# Recognition of an Aspergillus MATH domain-containing protein by a minibinder

A phenylalanine in a surface loop, flanked by a threonine and a leucine, marked the site studied here on a MATH domain-containing protein from Aspergillus. A 72-residue minibinder was varied against this site, with a script choosing each round's substitutions and applying them to the best design so far, the current lead. All structures and changes in binding came from computation on predicted interfaces, and none was measured.

Target sequence: MSLESNALYIALFIRDDPPKPNDYHWALYYYHNSTSSSSGMKYHIRNEGNGWMAAHGLESGAGILKTFLLVGLVHIASIPPTPLAQESLDRVFRSHDGQLNEDETITCRTWALKVLLRQLQEQLGVLDGIELEMLEQEVMEWGNQYRFEASRNVQPRPVGKSRYLTM

Starting binder: MIFFFLSDKKLRKKYKNMPPEEKIIFRLFFRLAERNGVDPGDAEGLKDFLRKMDPDDLSDEDFKILFKLLIN

This is the structural model for those sequences.
């Protein structure tokens, strides 16, 4: 169980028991391996019946990997270890928090892919040249493979690497 | 098995009002406890099982959620 420093992951969480294929909660997780009380930041949105809300928060690598609902993490990009890159990533990932309820079709998955990763790709060149729909398919199929181990709390949780991780 | 734990009207109402993800966490905990030989109707056994879980198998946040739900 080791996370790469300055790495961006997609985190998948089961949404039901028994877990259904193709039906996960999606979050983005940036791991920076800080020596502070937090080593990463989880970015996601939730809808508890009153509309979508940003639910971003500090999350240690050990903490996210021990989460009961976690299916696992898929490493999708490396982020330059500079304060500017880290600040830019955080700004991009928060940039739509005030607009979450303007599109009634939004889900946690489409938000992560079409809003956050698309914006990161366009503004910062992360995942340059990668078809995000193909990345989505890869991560979904990966989640389907490990969902039952998650429901049985099999440890350690898998940490995968996207085939598109070349940068 | 979760039915036995929820036979108490007070606990059933508490479970009904939980956020969906906490309900799933609770169900997963019950299954884990059952696989380890703990009777799901044994509230004290469930509390003991939770206290004895390896800290590497359960996040602090999930522990707090489960502890809150099992302690009256």
């Amino acid at each position: 169980m080791s996370l790469e420093s300055n790495a961006l992951y997609i985190a998948l969480f089961i949404r039901d028991d028994p877990p259904k294929p193709n039906d996960y909660h999606w979050a983005l997780y940036y791991y920076h391996n800080s020596t502070s009380s937090s080593s990463g930041m989880k970015y996601h949105i939730r809808n508890e019946g009153n509309g979508w809300m940003a639910a971003h928060g500090l999350e240690s690598g050990a903490g996210i990997l021990k989460t009961f609902l976690l299916v696992g993490l898929v490493h999708i990009a490396s982020i330059p270890p500079t304060p500017l890159a880290q600040e830019s990533l955080d700004r991009v990932f928060r940039s739509h928090d005030g607009q979450l309820n303007e599109d009634e079709t939004i889900t946690c998955r489409t938000w992560a892919l079409k809003v956050l990763l698309r914006q990161l790709q366009e503004q910062l060149g992360v995942l340059d040249g990668i078809e995000l729909e193909m990345l989505e398919q890869e991560v979904m199929e990966w989640g389907n493979q490990y969902r039952f181990e998650a429901s049985r709390n099999v440890q350690p949780r898998p940490v995968g690497k996207s085939r598109y991780l070349t940068m | 098995m979760i039915f036995f734990f929820l036979s108490d009207k007070k606990l059933r109402k508490k479970y009904k009002n939980m956020p969906p993800e906490e309900k799933i966490i609770f169900r997963l905990f019950f299954r884990l406890a059952e696989r380890n030989g703990v009777d799901p109707g044994d509230a004290e056994g469930l509390k003991d099982f939770l206290r004895k879980m390896d800290p590497d198998d359960l996040s602090d946040e999930d522990f707090k959620i489960l502890f809150k739900l099992l302690i009256n």

In the starting model, the phenylalanine, target F68, met binder I25 and L28 from helix 3, L58 from a loop, and D62 from helix 5. Helix 3 also made salt bridges, from E21 to target R46 and from R27 and R31 to target D17. Binder P55 and S59 lay against target K66.

## Round 1: I24K

Binder I24, in helix 3, rested against target R15, D16 and L69. Binding was evaluated for I24K, which was predicted to hurt it.

The variant could not be placed reliably. Lysine probably fitted less well than the branched hydrocarbon, and brought a positive charge near target R15. The starting design remained the lead.

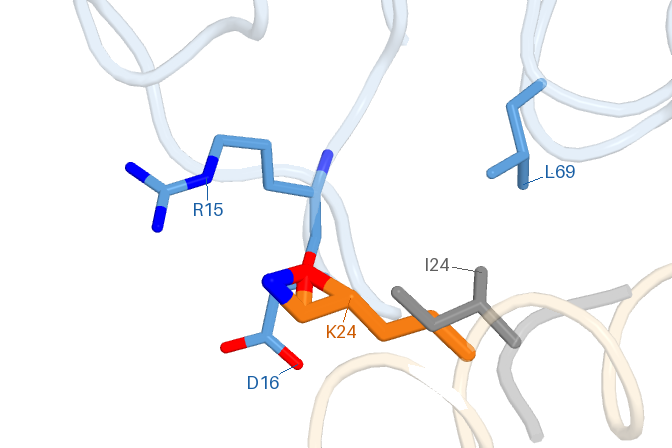
I24K with target R15, D16 and L69, showing the old side chain in gray, the new one in orange and target residues in blue. In every panel, a dashed line is a polar contact in that particular model; the text follows the consensus of the predictions, so the two can differ.

## Round 2: L28R/D62E

Binder L28 touched target F68 and S151, while binder D62 lay against F68 and hydrogen-bonded to its backbone. Against the current lead, L28R/D62E was predicted to give a poorer binder.

No dependable complex emerged, and the pair was dropped. Either a charge beside the aromatic ring or a longer acid at the backbone contact could have been responsible.

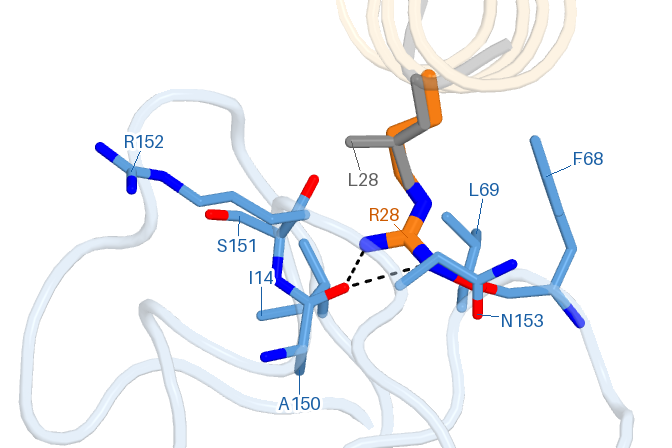
L28R amid target residues including F68, S151 and N153.

## Round 3: L28I

Binder L28, against target F68 and S151, was exchanged for its isomer. With L28I, the model suggested, the binder might well hold the target far more avidly.

I28 kept those contacts and also reached target N153. Binder I24 gained contact with target D17, and binder E21 no longer sat near the like charge of target E48. Branching closer to the backbone probably suited the space beside the ring. This variant became the lead.

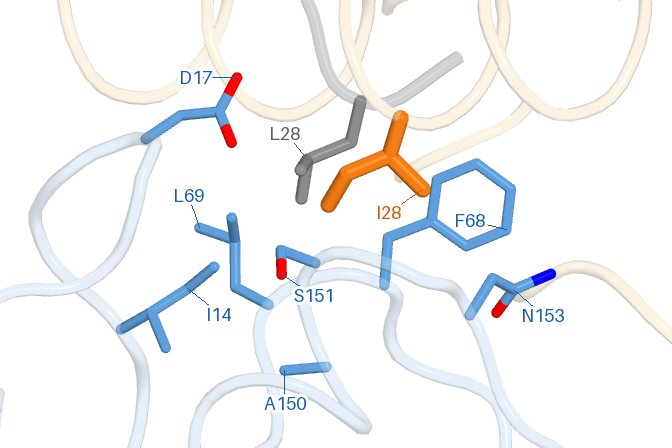
L28I with target F68, S151, N153 and their neighbours.

## Round 4: L32Q

Binder L32, a turn further along helix 3, only grazed target N153. In the computed evaluation, L32Q hurt binding severely.

Q32 formed a hydrogen bond to target N153, but in this setting the bond may not have repaid the cost of losing leucine and taking water from an amide. The substitution was not kept.

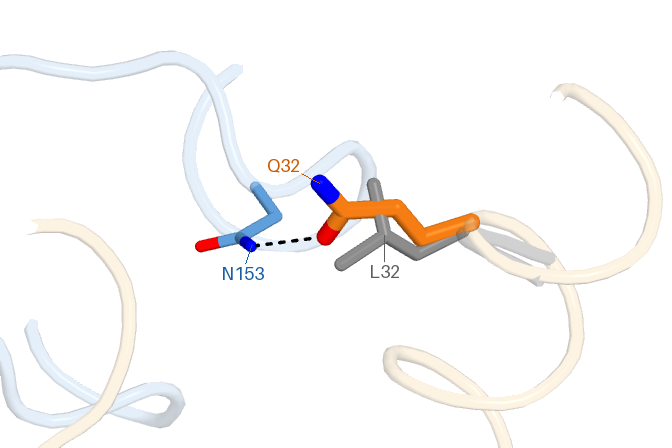
L32Q beside target N153.

## Round 5: L58E

Binder L58 leaned on target F68 from the loop between helices 4 and 5. Compared with the current lead, L58E was predicted to make a far poorer binder.

Its position on the target was uncertain. A carboxylate is costly to bury against a phenyl ring, which offered a likely explanation. Leucine stayed.

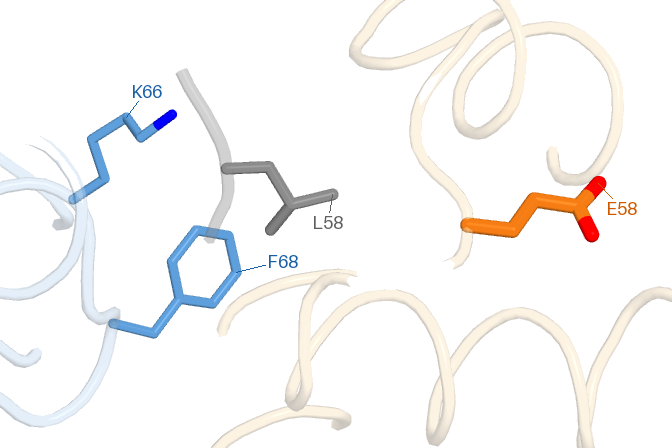
L58E laid onto the earlier design's pose, with target K66 and F68.

## Round 6: E21Y/I28Q/R31Y

In binder helix 3, E21 paired with target R46, I28 touched target F68, S151 and N153, and R31 engaged target D17 and the S151 backbone. With E21Y/I28Q/R31Y, the binder was expected to bind far less avidly.

The model found no convincing arrangement, and the lead stood. Removing charged partners and a nonpolar contact together probably cost too much, although the shares could not be separated.

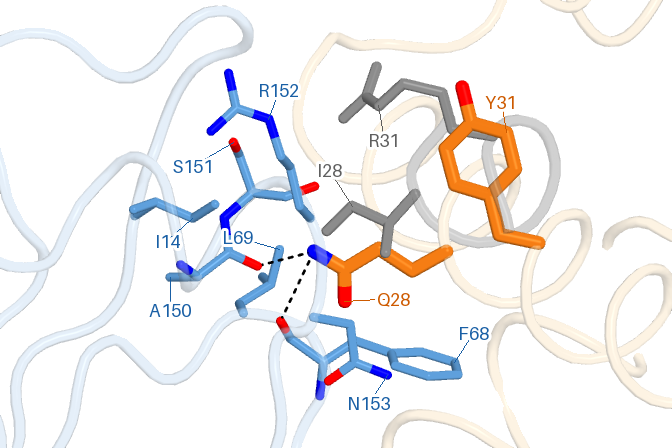
I28Q and R31Y near target residues including F68, S151, R152 and N153.

## Round 7: D57Q

Binder loop residue D57 made only glancing contact with target K66, F68 and Q155. When binding was modelled, D57Q hurt it.

Q57 settled more closely against target Q155, so the contacts did not explain the loss. The lead was unchanged.

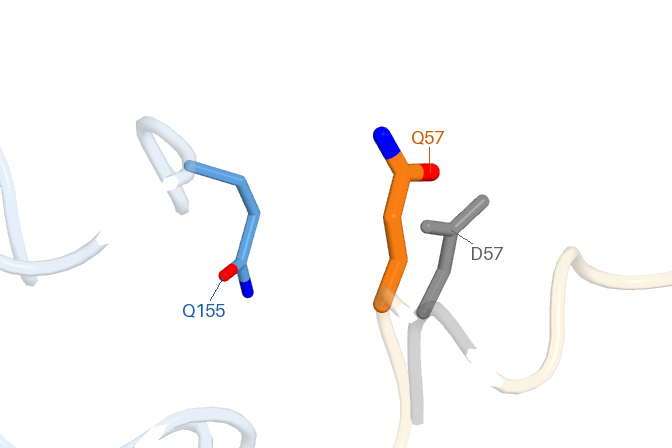
D57Q beside target Q155.

## Round 8: E21Q/I28E

Binder E21 formed the salt bridge to target R46, and binder I28 sat among target F68, S151 and N153. Relative to the current lead, E21Q/I28E was predicted to leave a much poorer binder.

The binder shifted. Q21 hydrogen-bonded to the target I14 backbone and touched R15 and L69, while E28 still met target F68 and N153. New contacts appeared elsewhere, but binder I24 lost target R15 and D16, and binder R31 lost its bridge to target D17. A charge beside the ring, the missing R46 bridge, or both may have displaced the helix. Neither substitution was retained.

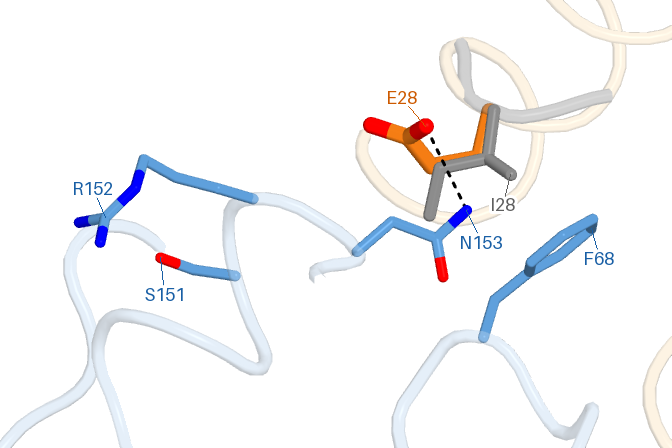
I28E with target F68, S151, R152 and N153, the old binder laid onto the new pose.

## Round 9: L32Q/L66K

Binder L32 brushed target N153, and binder L66, in helix 5, scarcely reached target F68. With L32Q/L66K, the binder seemed likely, by computation, to bind far less avidly.

Unlike L32Q alone, the pair yielded no reliable complex, hinting that lysine added a disturbance, perhaps to the binder's own packing. It was discarded.

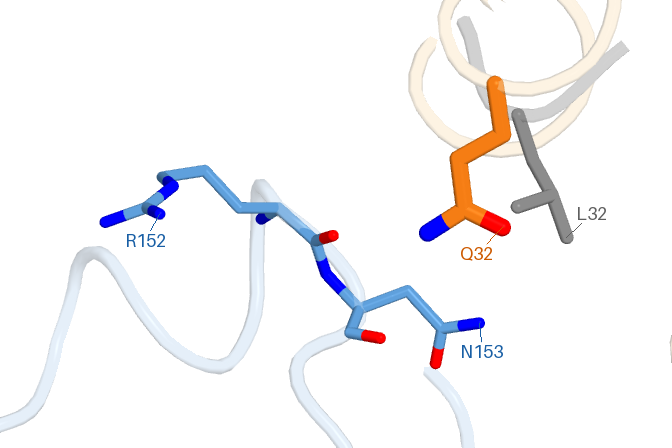
L32Q laid onto the earlier design's pose, with target R152 and N153.

## Round 10: L32M

Binder L32, at the fringe of target N153, was next replaced by methionine. Binding was computed for L32M, which neither helped nor hurt appreciably.

M32 lay against target F68 and N153, and binder R27 gained a hydrogen bond to the target D17 backbone. A flexible nonpolar chain appeared acceptable here, but the added contacts brought no clear benefit, and the lead kept leucine.

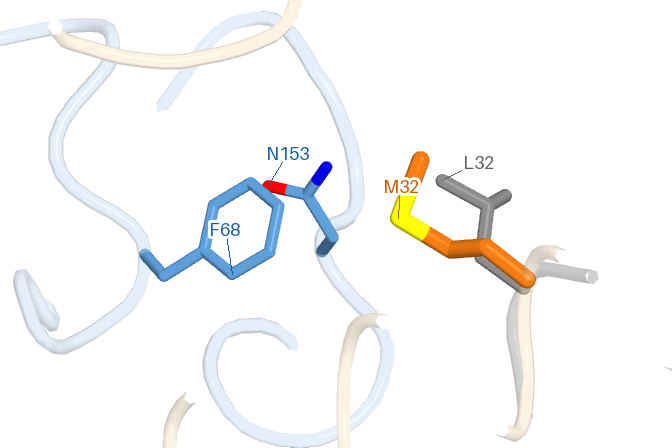
L32M with target F68 and N153.

## Round 11: L32N

The same binder leucine, with its faint contact to target N153, became asparagine. Against the current lead, L32N was predicted to produce a far poorer binder.

No trustworthy placement was found, and the variant was set aside. In this lead, both amides had fared badly where methionine was tolerated, suggesting that position 32 supported local nonpolar packing. Asparagine is also a poor helix former.

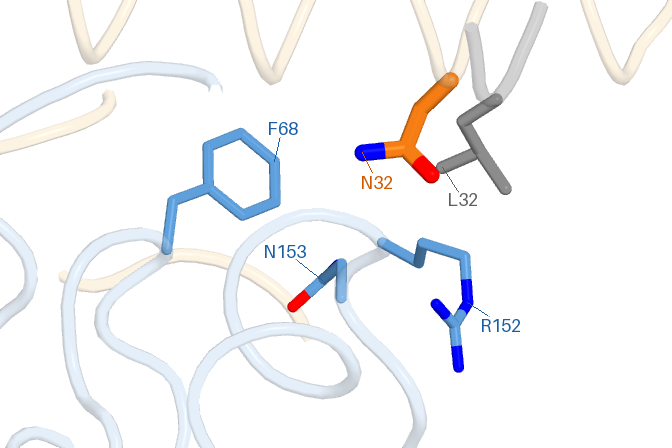
L32N with target F68, R152 and N153.

## Round 12: D57R/S59G/D62E

Binder D57 skimmed target K66, F68 and Q155, binder S59 rested on K66, and binder D62 held F68 by packing and a bond to its backbone. With D57R/S59G/D62E, much less avid binding was predicted.

The complex could not be modelled with confidence, and the lead stood. Glycine may have loosened the loop, arginine may have repelled target K66, or glutamate may have been too long.

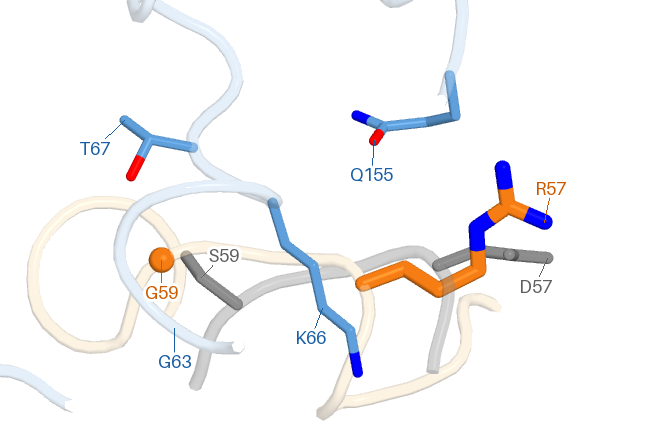
D57R and S59G with target G63, K66, T67 and Q155.

## Round 13: P20K/D57Q

Binder P20, in helix 3, had no lasting target contact, and binder D57 lightly touched target K66, F68 and Q155. Binding was evaluated for P20K/D57Q, which helped it in the prediction.

K20 formed a salt bridge with target D16, while Q57 only grazed target K66 and F68. Because D57Q alone had hurt the same lead, the gain probably came from lysine reaching the target's acidic loop. Both substitutions were carried forward.

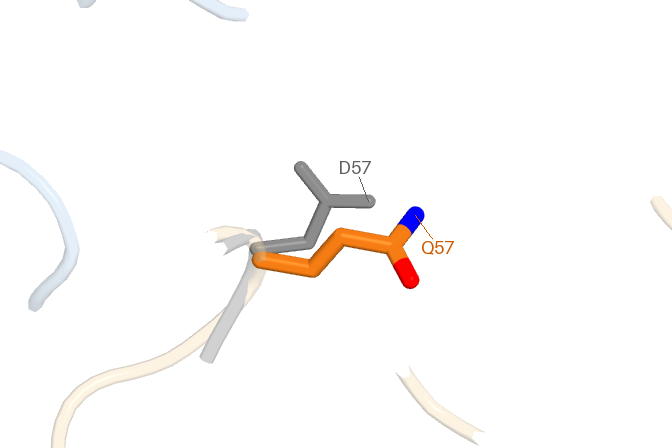
D57Q, with no target residue close enough to be drawn.

## Round 14: R12K

Binder R12, in helix 2, made no consistent contact with the target. Beside the current lead, R12K was predicted to leave an essentially unchanged binder.

K12 likewise found no partner, and a change that conserved charge away from the interface presumably mattered little. Arginine was retained.

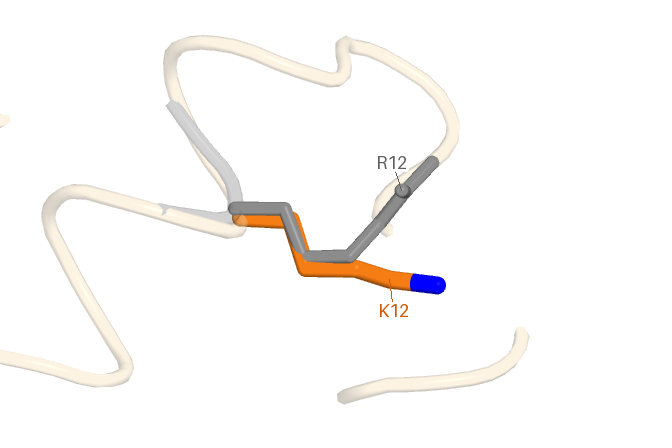
R12K, with no target residue within drawing range.

## Round 15: E21D/L58Q

In this lead, binder E21 lay against target L69, and binder L58 against target F68. With E21D/L58Q, the model indicated, the binder might well bind far less avidly.

The variant had no well-defined position and was dropped. The result echoed L58E, suggesting that a polar group suited the ring poorly, although the shorter acid at 21 could have contributed.

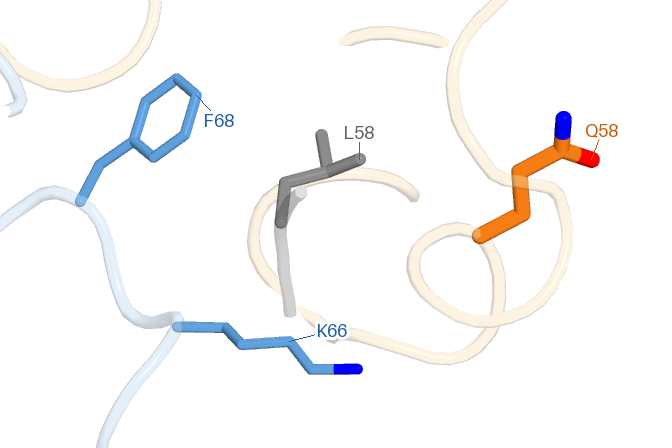
L58Q laid onto the earlier design's pose, with target K66 and F68.

## Round 16: R27H/L32Q/L58M

Binder R27 lay against target D17 in a salt bridge, binder L32 brushed target F68 and N153, and binder L58 rested on F68. On evaluation, R27H/L32Q/L58M helped predicted binding.

H27 stayed against target D17 and hydrogen-bonded to it, Q32 hydrogen-bonded to target N153, and M58 preserved the nonpolar contact with target F68. L32Q had made the same bond in round 4 and fared very badly, so either its new surroundings suited it better or its companions outweighed its cost. None could be credited alone, and all three entered the lead.

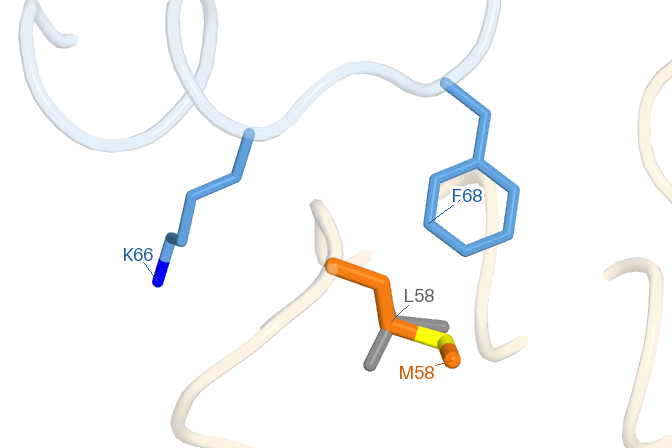
L58M with target K66 and F68.

## Round 17: G41A/D56K

Binder G41 sat in a loop without a regular target partner, and binder D56, in helix 4, just reached target K66. Against the current lead, G41A/D56K was predicted to give a comparable binder.

A41 gained no contact, and K56 remained marginal to target K66. The charge reversal was probably screened by water. The pair was not adopted.

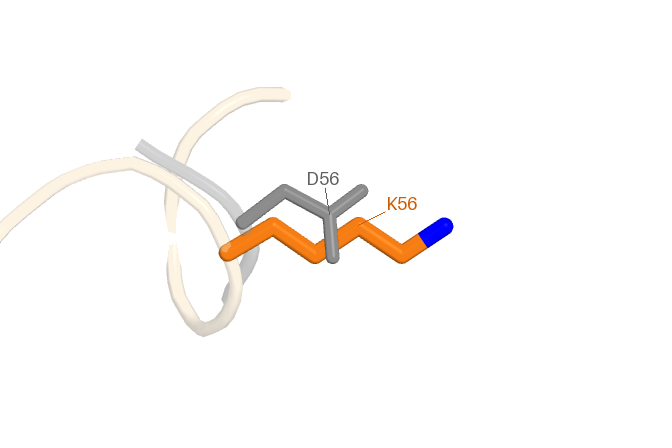
D56K, with no target residue near enough to appear.

## Round 18: M18L/E21D

Binder loop residue M18 had no stable target contact, while binder E21 bridged to target R46 and touched L69. With M18L/E21D, the binder was expected to bind much as before.

L18 made no steady contact either. D21 kept the salt bridge but lost target L69, and binder I25 gained contact with target F68. Either acid therefore seemed workable at 21, which cast further suspicion on L58Q in round 15. The lead did not change.

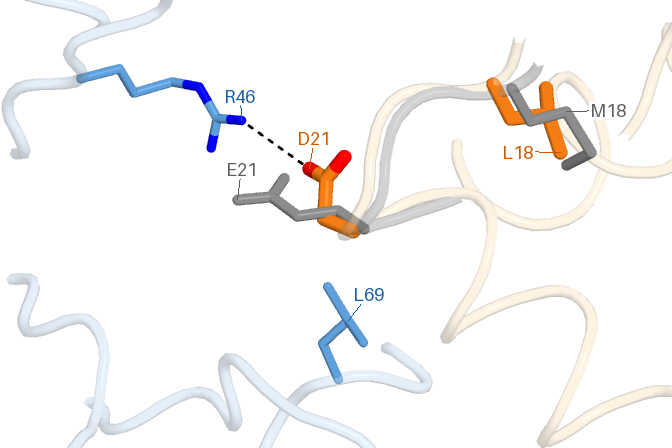
E21D and M18L with target R46 and L69.

## Round 19: D62E

Binder D62 lay against target F68 and hydrogen-bonded to its backbone. Binding was modelled for D62E alone, which hurt it greatly.

E62 touched target T67 and F68 and bonded to the backbones of F68 and L69, while binder I24 gained target I14. However, the backbone-to-backbone hydrogen bond between binder S59 and target K66 disappeared. The extra methylene may have pushed the two loops out of alignment. Aspartate stayed.

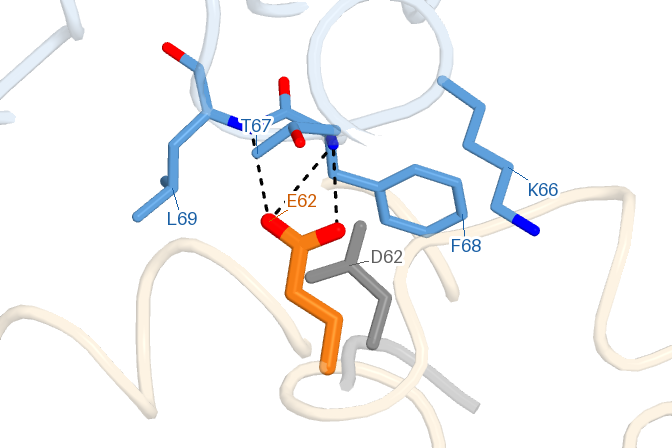
D62E with target K66, T67, F68 and L69.

## The final design: P20K/R27H/L28I/L32Q/D57Q/L58M

The best design overall was the lead from round 16, which included the substitutions from rounds 3 and 13. It was predicted to bind far better than the start, with a confidently modelled interface.

Final binder: MIFFFLSDKKLRKKYKNMPKEEKIIFHIFFRQAERNGVDPGDAEGLKDFLRKMDPDQMSDEDFKILFKLLIN

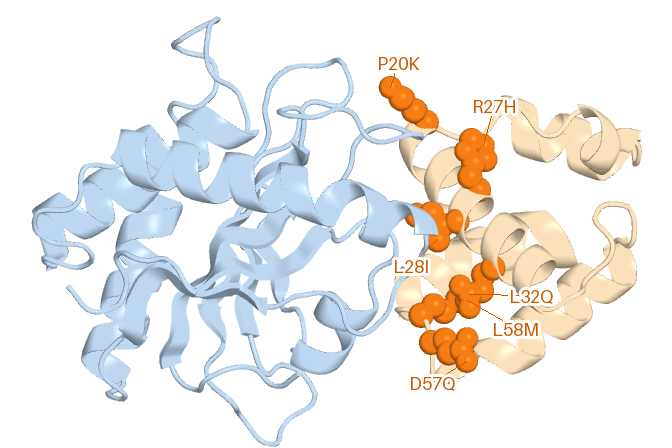
The whole final complex, with the target in pale blue, the binder in pale orange and side chains that differ from the start as orange spheres.

## What this target wanted from a binder

The predictions favored nonpolar side chains around target F68: isoleucine at binder position 28, and leucine or methionine at 58. Every variant with a charge or an amide at either position fared worse. Binder I24 and I25 extended this surface over target L69, and lysine at 24 was disfavored.

Around that centre, the predictions favored complementary polar groups. Binder K20 met target D16, binder H27 and R31 met target D17, and an acid at binder position 21 met target R46. Along the target's K66 to F68 backbone, binder P55, S59 and D62 supplied hydrogen bonds, and the short aspartate was strongly preferred to glutamate.

Binder position 32 depended on context. Leucine and methionine were about equivalent, asparagine was strongly disfavored, and glutamine was accepted only alongside R27H and L58M in a later lead. Added contacts alone were a poor guide, since several variants gained them while losing predicted binding.